# Editing a nanobody against a Salinimicrobium cysteine-rich secretory protein family protein

The target is a cysteine-rich secretory protein family protein from Salinimicrobium: MACSEDAIEEDSFLPPVSEYSLLEVELLGLVNNYRKDHGMAELGRLQEISQQAQLHSLHMAGAKEICHHNFGSRLKALKEQVGAKAMGENVAQGYRTSEAFFKAWLNSPHHKKIMEEENTHFGISAIQAEDKTYVTLIFIRK

The starting nanobody, numbered sequentially rather than by an antibody scheme: QVQLQESGGGLVQAGGSLRLSCAASGNIFSNNLMGWYRQAPGKEREFVAAIRSSGFTLYADSVKGRFTISRDNAKNTVYLQMNSLKPEDTAVYYCASLRDGYWGQGTQVTVSS

Structure prediction before any mutation:
Amino acid sequence: MACSEDAIEEDSFLPPVSEYSLLEVELLGLVNNYRKDHGMAELGRLQEISQQAQLHSLHMAGAKEICHHNFGSRLKALKEQVGAKAMGENVAQGYRTSEAFFKAWLNSPHHKKIMEEENTHFGISAIQAEDKTYVTLIFIRK
Amino acid sequence: QVQLQESGGGLVQAGGSLRLSCAASGNIFSNNLMGWYRQAPGKEREFVAAIRSSGFTLYADSVKGRFTISRDNAKNTVYLQMNSLKPEDTAVYYCASLRDGYWGQGTQVTVSS
Repeated sequence: MACSEDAIEEDSFLPPVSEYSLLEVELLGLVNNYRKDHGMAELGRLQEISQQAQLHSLHMAGAKEICHHNFGSRLKALKEQVGAKAMGENVAQGYRTSEAFFKAWLNSPHHKKIMEEENTHFGISAIQAEDKTYVTLIFIRK
Repeated sequence: QVQLQESGGGLVQAGGSLRLSCAASGNIFSNNLMGWYRQAPGKEREFVAAIRSSGFTLYADSVKGRFTISRDNAKNTVYLQMNSLKPEDTAVYYCASLRDGYWGQGTQVTVSS
């Protein structure tokens, strides 16, 4: 009766992968390639995480500054929505390529540690405002 | 050159409604993530609402339940329906293309008590 082909197109309200920007897709790939190359588990993407990242990147783009404001609220939401037990967050602004964002985090001991921690899933949002891109990358352990 | 044009602003009593429109040139930007921001004098520019081409929407907590963002992809137009307006909603409202970084010139909304 119900067709399995129709069930493929969506399981939530979040946009499909095709609506992620090239920068977002590439940056998630760089993180997973780094983790794999260093013997760590690759992370899965969760729509709920990317939604929280998007709200925060939208905030940073409005304020024209990076910050971790409302980190606790994002963690609370992810605990409720997907059972997150821990959360890490990297933010950045002003680079022009996914590789530049990634290298910036890799060259920062704090941000590098967050990318290396024992986690299971991640999500991302990059928002362009004027001449700058604001990026939030969130990691959780379920 | 930015080709986003807001309209629909004006003066309205508290509790009233306004609908903002943002017409976009189809030849300049992607409309896969469109949004509204606002800025009151002396305050930080703040996020209001965003909508993806898929129809998925996001709202700031301060407007959730009162404002509705929508889009008409055939007309390259984004709308912001603002209900139950409060004096705190007084601001210049800006439309933005959030993947391309283009912004409109803004439209003034003034909510009197």

All structures and binding changes here are computed predictions, not experimental observations.

Trial 1. Arg52Pro and Phe56Trp alter the binder's CDR2, where Arg52 makes a salt bridge to target Glu19 and hydrogen-bonds to its backbone, and Phe56 rests on target Gln51. Relative to the starting design, our first reference, the pair is predicted to strongly disfavor complex formation. No reliable pose emerges. Proline cannot replace arginine's bonds and may distort the loop, though the larger tryptophan could also contribute.

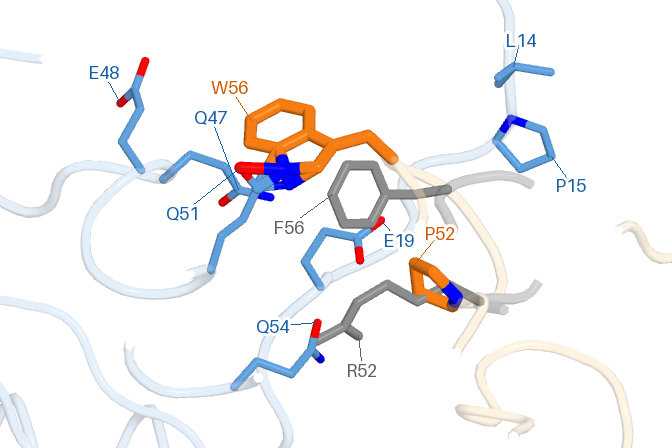
Arg52Pro and Phe56Trp near target Glu19, Gln51 and Gln54, with old side chains gray, new ones orange and target residues blue. These views use one predicted model apiece and draw its polar contacts as dashes; the discussion ignores those that don't recur across predictions.

Trial 2. Leu33Ile changes a CDR1 residue that grazes target Gln54 and Ile127, and Asp100Asn a CDR3 residue that grazes target Gln128. Compared with the reference, this binder shows a gain in predicted affinity, and both edits carry forward. Ile33 keeps the same light contacts, while Asn100 also brushes target Glu130. Removing a negative charge near that glutamate may help, but neither edit is tested alone.

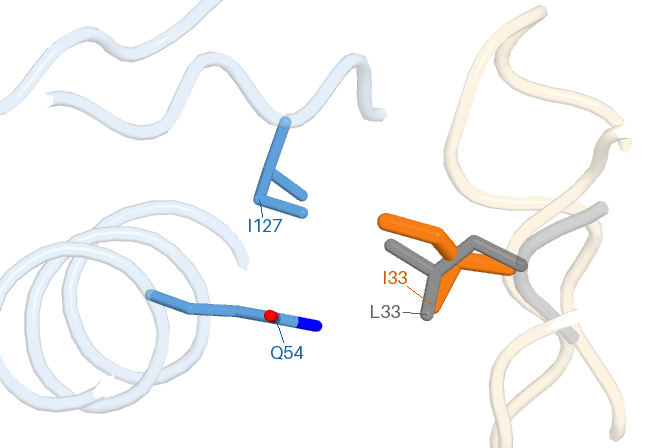
Leu33Ile beside target Gln54 and Ile127.

Trial 3. Arg52Ile replaces the arginine bonded to target Glu19 and Gln54, and Leu58Ile changes a CDR2 leucine lying against target Gln54 and Leu55. Predicted binding is much lower. The binder cannot be placed with confidence, plausibly because an isoleucine side chain offers neither charge nor hydrogen bonds at position 52.

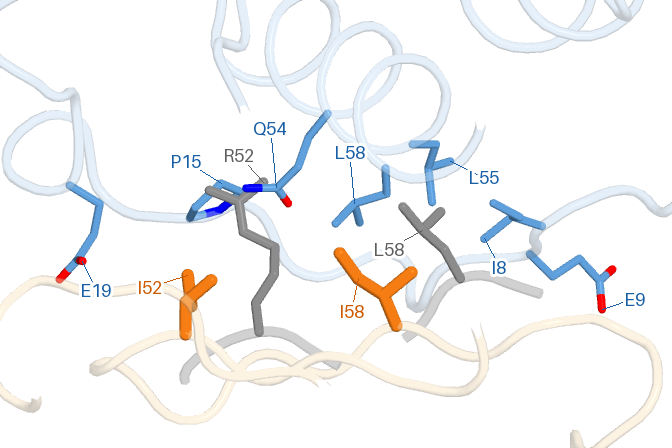
Arg52Ile and Leu58Ile with target Glu19, Gln54, Leu55 and Leu58.

Trial 4. Leu58Phe enlarges the binder residue touching target Gln54 and Leu55, while Asn100Thr replaces the one brushing target Gln128 and Glu130. Benchmarked against the reference, the variant ranks higher for predicted binding and takes its place. Phe58 additionally reaches target Gln51 and Leu58, and the Thr100 backbone hydrogen-bonds to target Gln128. Binder Arg45 gains contact with target Lys64, while binder Trp103 loses a hydrogen bond to target Glu130. Broader coverage of the target helix, the new backbone bond, or both may explain the gain.

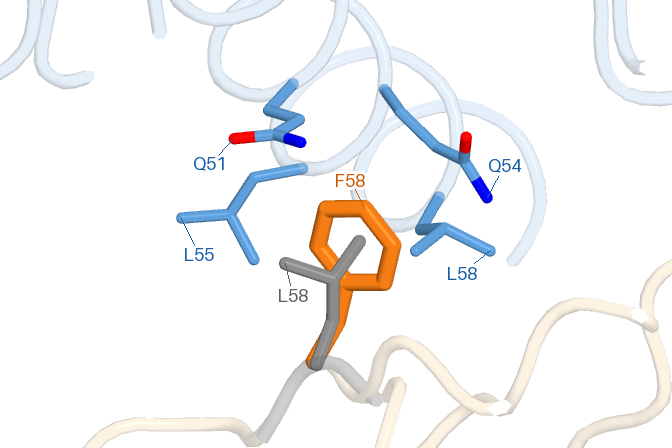
Leu58Phe against target Gln51, Gln54, Leu55 and Leu58.

Trial 5. Phe56Leu changes the contact with target Gln51, and Arg99Ser removes a CDR3 arginine that pairs with target Glu24 and bonds to the backbones of target Glu19 and Ala126. The computed comparison comes out about even, so the reference stays. Leu56 still meets Gln51, but Ser99 only grazes target Gln128. The contacts don't explain the tie: perhaps the arginine's bonds barely repay the cost of shedding water, or the leucine compensates.

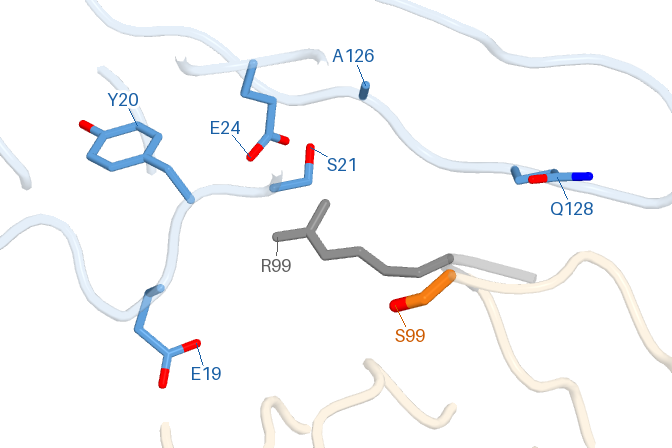
Arg99Ser among target Glu19, Glu24, Ala126 and Gln128.

Trial 6. Phe58Thr removes the ring spanning target Gln51, Gln54, Leu55 and Leu58, and Thr100Asn reverts the residue whose backbone bonds to target Gln128. The pair makes for a better predicted binder and becomes the reference. Thr58 hydrogen-bonds to Gln54 while touching both leucines, and Asn100 again brushes target Gln128 and Glu130. Binder Trp103 regains its bond to Glu130, though binder Arg45 and Arg52 lose some packing. Only position 58 differs from the trial 2 design, so threonine is favored over leucine there, probably because it suits both the polar and greasy parts of this helix.

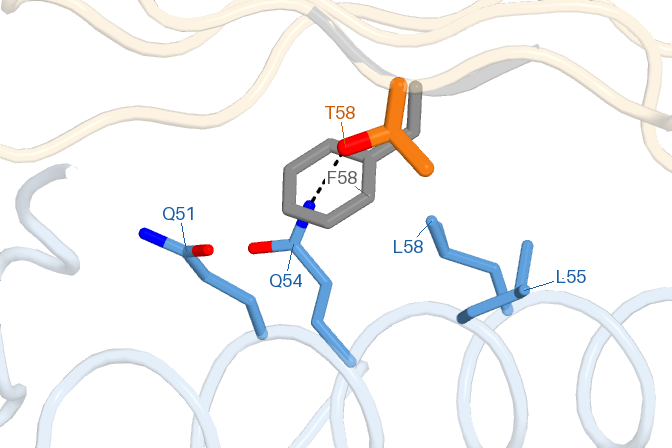
Phe58Thr against target Gln51, Gln54, Leu55 and Leu58.

Trial 7. Phe56Pro replaces the ring on target Gln51, and Asn100Met the amide near target Gln128 and Glu130. Relative to the reference, these edits are expected to strongly disfavor complex formation. The pose is uncertain. Proline may bend CDR2 out of shape, and methionine may be a poor match for polar neighbors.

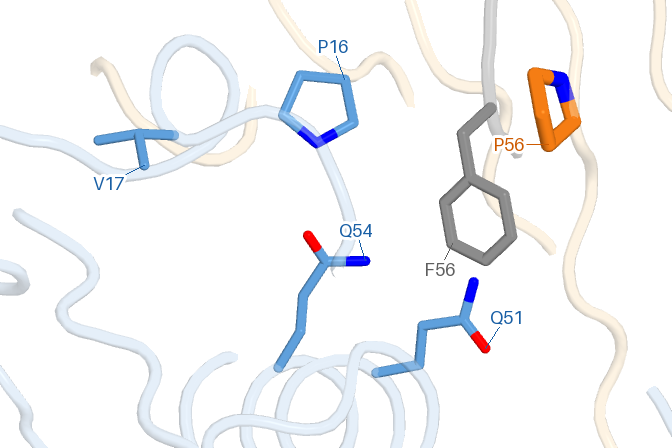
Phe56Pro near target Pro16, Val17, Gln51 and Gln54.

Trial 8. Arg52Phe and Phe56Val change the arginine that touches target Ser18 and hydrogen-bonds to target Gln54 and the Glu19 backbone, plus the ring on target Gln51. Compared with the reference, this binder shows a large loss of modelled affinity. It shifts, leaving Phe52 against Gln54 alone and Val56 without a steady partner. Binder Thr58 loses contact with target Leu58, and binder Trp103 its bond to target Glu130. CDR2 seems to have lost its anchoring.

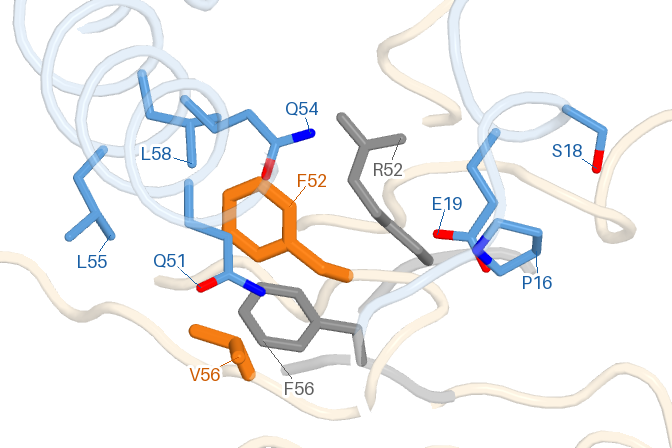
Arg52Phe and Phe56Val with target Ser18, Glu19, Gln51 and Gln54.

Trial 9. Ser97Val and Asn100Gly alter two CDR3 residues that lightly touch target Gln128, with Asn100 also near target Glu130. Computed binding is far lower. There is no dependable pose, and such faint contacts don't explain the drop. A branched valine or flexible glycine might unsettle the neighboring backbone pairing with the target.

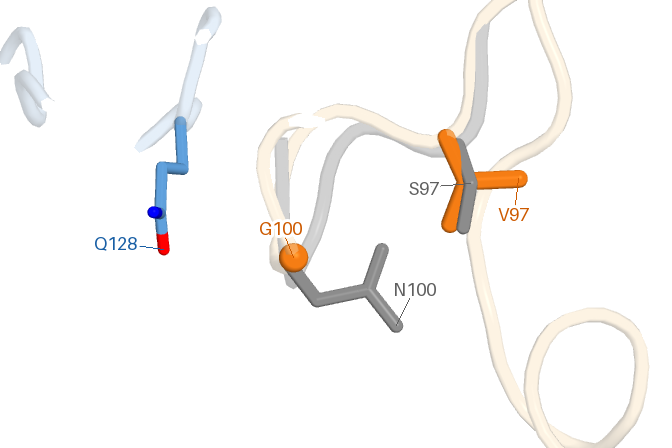
Ser97Val and Asn100Gly near target Gln128, with the variant laid onto the reference pose.

Trial 10. Ile33Ser shrinks a residue grazing target Gln54 and Ile127, and Ser53His enlarges one grazing target Glu19. Against the reference, the variant ranks far lower for predicted binding. Its placement is unresolved, so the cause is a guess: Ile33 may support the binder's loops, or histidine may crowd Glu19.

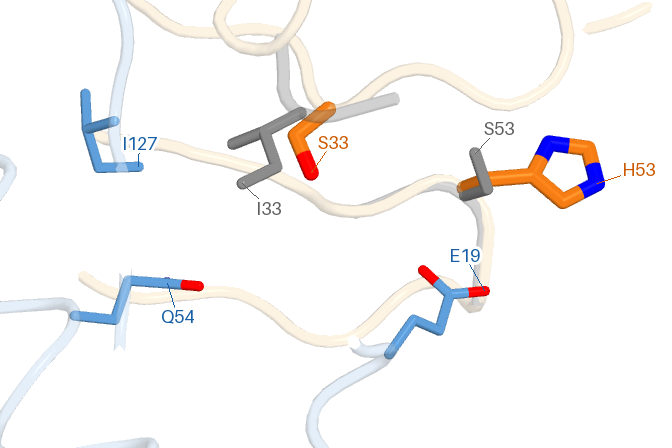
Ile33Ser and Ser53His near target Glu19, Gln54 and Ile127, overlaid on the reference pose.

Trial 11. Asn31Tyr replaces a CDR1 residue hydrogen-bonded to the backbone of target Tyr20, and Arg52Ser shortens the side chain reaching target Ser18, Glu19 and Gln54. The prediction comes out much worse than for the reference. No convincing pose is found, possibly because two links to the same target loop are disturbed at once.

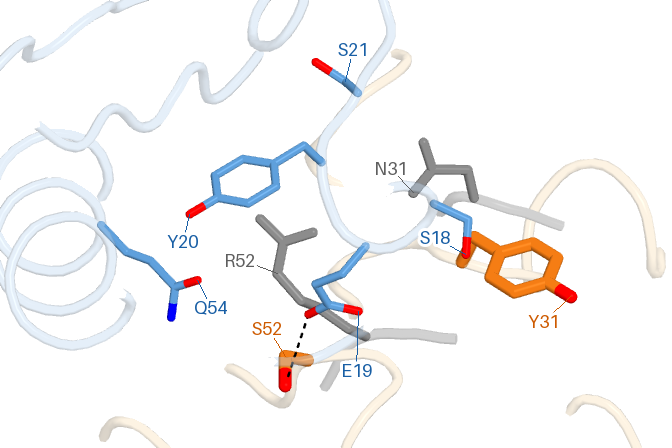
Asn31Tyr and Arg52Ser beside target Ser18, Glu19, Tyr20 and Gln54.

Trial 12. Thr58Val removes the hydroxyl bonded to target Gln54, and Asn100Tyr puts a ring where asparagine brushes target Gln128 and Glu130. Together they make for a much worse binder in the model. Val58 touches only target Leu55, and Tyr100 grazes Glu130. The binder moves: its Glu44 reaches target His59 and His69, while its Arg45 loses bonds to target Ala61, Gly62 and Glu130. Since valine is about threonine's size, the missing hydroxyl is a suspect, but so is the tyrosine.

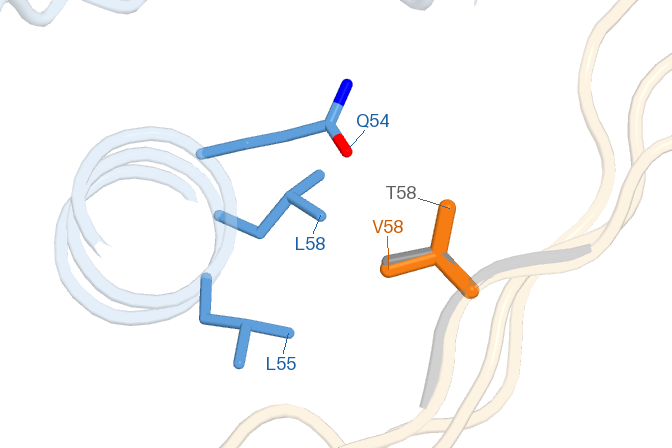
Thr58Val with target Gln54, Leu55 and Leu58, the old binder laid onto the new pose.

Trial 13. Phe56Gly removes the ring on target Gln51, and Gly101Met adds a side chain where CDR3 pairs backbone to backbone with target Glu130. Relative to the reference, the edits are predicted to strongly disfavor complex formation. No trustworthy pose results. Methionine may obstruct that close approach, while glycine may loosen CDR2.

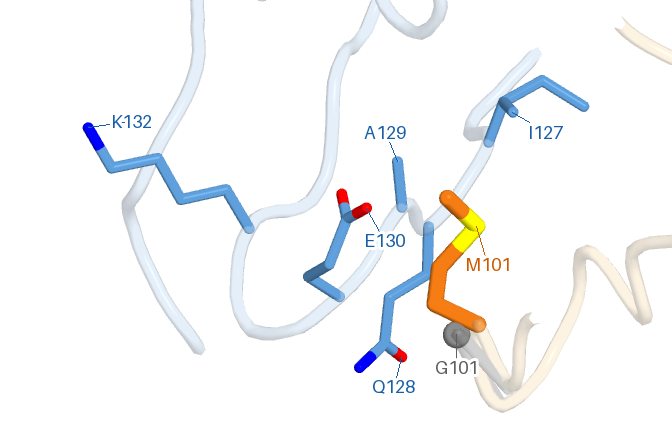
Gly101Met near target Gln128, Ala129 and Glu130, overlaid on the reference pose.

Trial 14. Ser54Leu changes a CDR2 residue that lies against target Glu19 and bonds to it through its own backbone, and Gly101Asp changes the backbone partner of target Glu130. Compared with the reference, this binder shows a large loss of predicted affinity. Leu54 has no steady contact, and Asp101 forms a salt bridge with target Lys64 but sits against the like-charged Glu130. The pose shifts so that binder Leu98 and Arg99 pair with the Glu130 backbone, and binder Arg45 loses its bonds to target Ala61 and Gly62. Aspartate's charge or bulk may push CDR3 out of register.

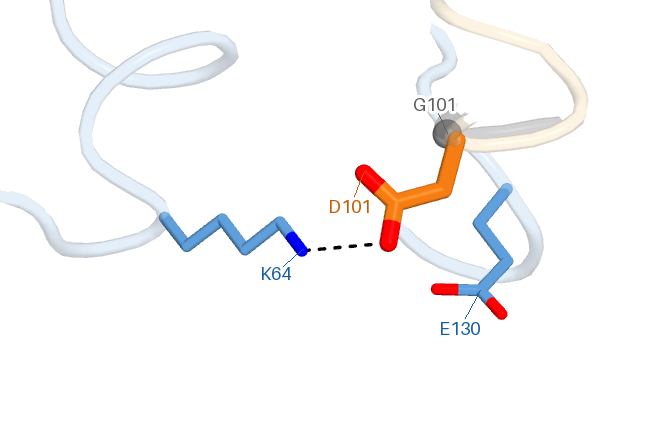
Gly101Asp with target Lys64 and Glu130, the old binder laid onto the new pose.

Trial 15. Ser54Glu and Gly101Asp replace the same partners of target Glu19 and Glu130. Modelled binding is far lower. Glu54 finds no lasting contact, and the Asp101 contacts and slipped register recur. Seeing this with two very different residues at 54 points toward the shared aspartate, although both variants also lack Ser54.

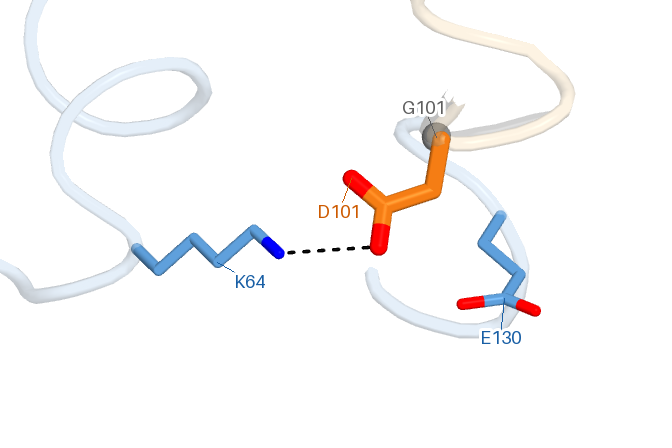
Gly101Asp beside target Lys64 and Glu130, with the old binder superimposed on this variant's pose.

Trial 16. Ala50Leu enlarges a CDR2 residue touching target Leu58, and Arg52Gln changes the link to target Ser18, Glu19 and Gln54. Benchmarked against the reference, the variant ranks far lower for computed binding. Its pose is unreliable. Leucine may overfill the space against the helix, and glutamine lacks arginine's reach and charge.

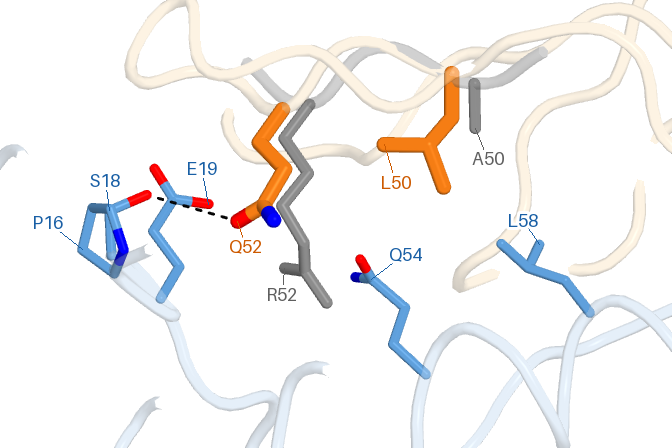
Ala50Leu and Arg52Gln near target Ser18, Glu19, Gln54 and Leu58.

Trial 17. Ser97Tyr replaces a residue grazing target Gln128, and Leu98Ile one that rests on target Ile127 and pairs backbones with Gln128. The computed result is much worse than the reference. The model settles on no clear pose. Either a bulky ring or branching next to the backbone could disrupt pairing with this target strand.

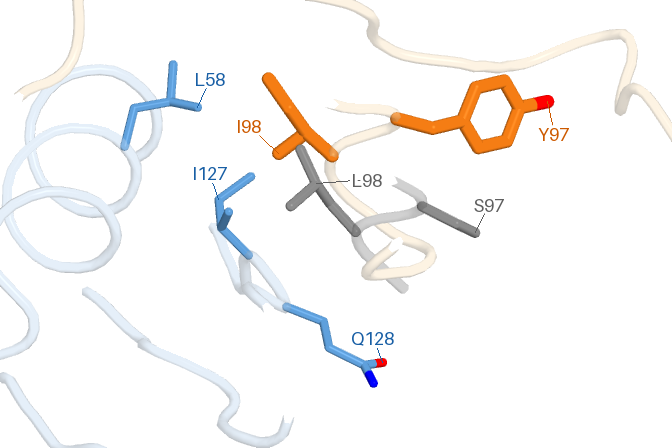
Ser97Tyr and Leu98Ile with target Leu58, Ile127 and Gln128.

Trial 18. Phe56Tyr adds a hydroxyl to the ring on target Gln51, and Asn100Tyr replaces the light contact with target Gln128 and Glu130. The pair makes for a far worse predicted binder. Tyr56 lies against target Pro15 instead, and Tyr100 only grazes Glu130. Tyr100 also features in the loss in trial 12, which suggests it fits poorly, though leaving Gln51 may matter too.

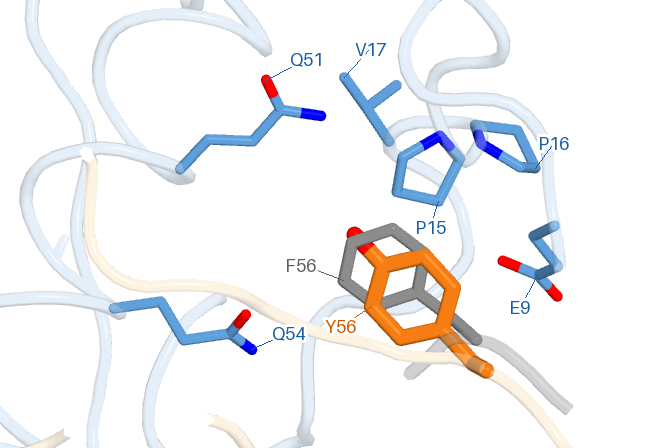
Phe56Tyr among target Pro15, Pro16, Val17 and Gln51.

The best design is the one from trial 6, which carries Leu33Ile, Leu58Thr and Asp100Asn. It has a confidently modelled interface and is predicted to bind far better than the start.

Final sequence: QVQLQESGGGLVQAGGSLRLSCAASGNIFSNNIMGWYRQAPGKEREFVAAIRSSGFTTYADSVKGRFTISRDNAKNTVYLQMNSLKPEDTAVYYCASLRNGYWGQGTQVTVSS

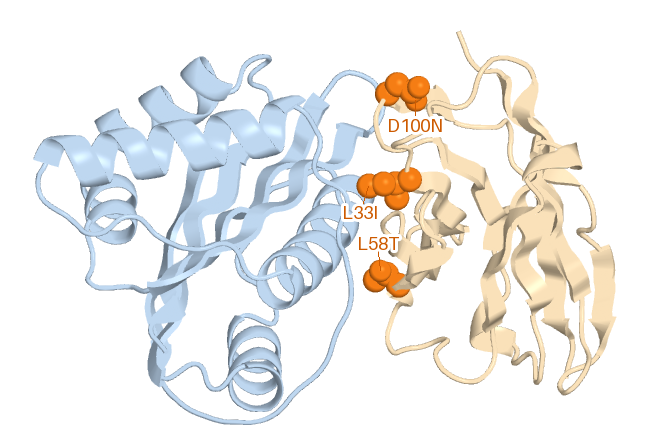
The final complex, with the target pale blue, the binder pale orange and side chains that differ from the start as orange spheres.

So what does this target want? On the helix bearing target Gln54, Leu55 and Leu58, the predictions favor threonine at binder position 58, which combines a hydrogen bond with compact packing. Nearby, they favor a small Ala50 and a hydrophobic residue at 56 against target Gln51, either phenylalanine or possibly leucine. The target loop around Glu19 is met by polar groups from binder Asn31, Arg52 and Ser54. Every variant lacking Arg52 fares far worse, though always with a second edit.

Along target Ile127 to Glu130, the predictions favor backbone pairing through binder Leu98 and Gly101, with a small Ser97 and a modest, neutral polar residue at 100. Binder Arg99 appears replaceable despite its many bonds. The binder's framework residues Tyr37, Glu44, Arg45, Phe47 and Trp103 complete the interface but are untested.

Because the edits come in pairs, the cautions are inferences: avoid acidic side chains near target Glu130, bulk at binder positions 97, 100 and 101, and proline at 52 or 56. A light contact does not mean a position is free to change.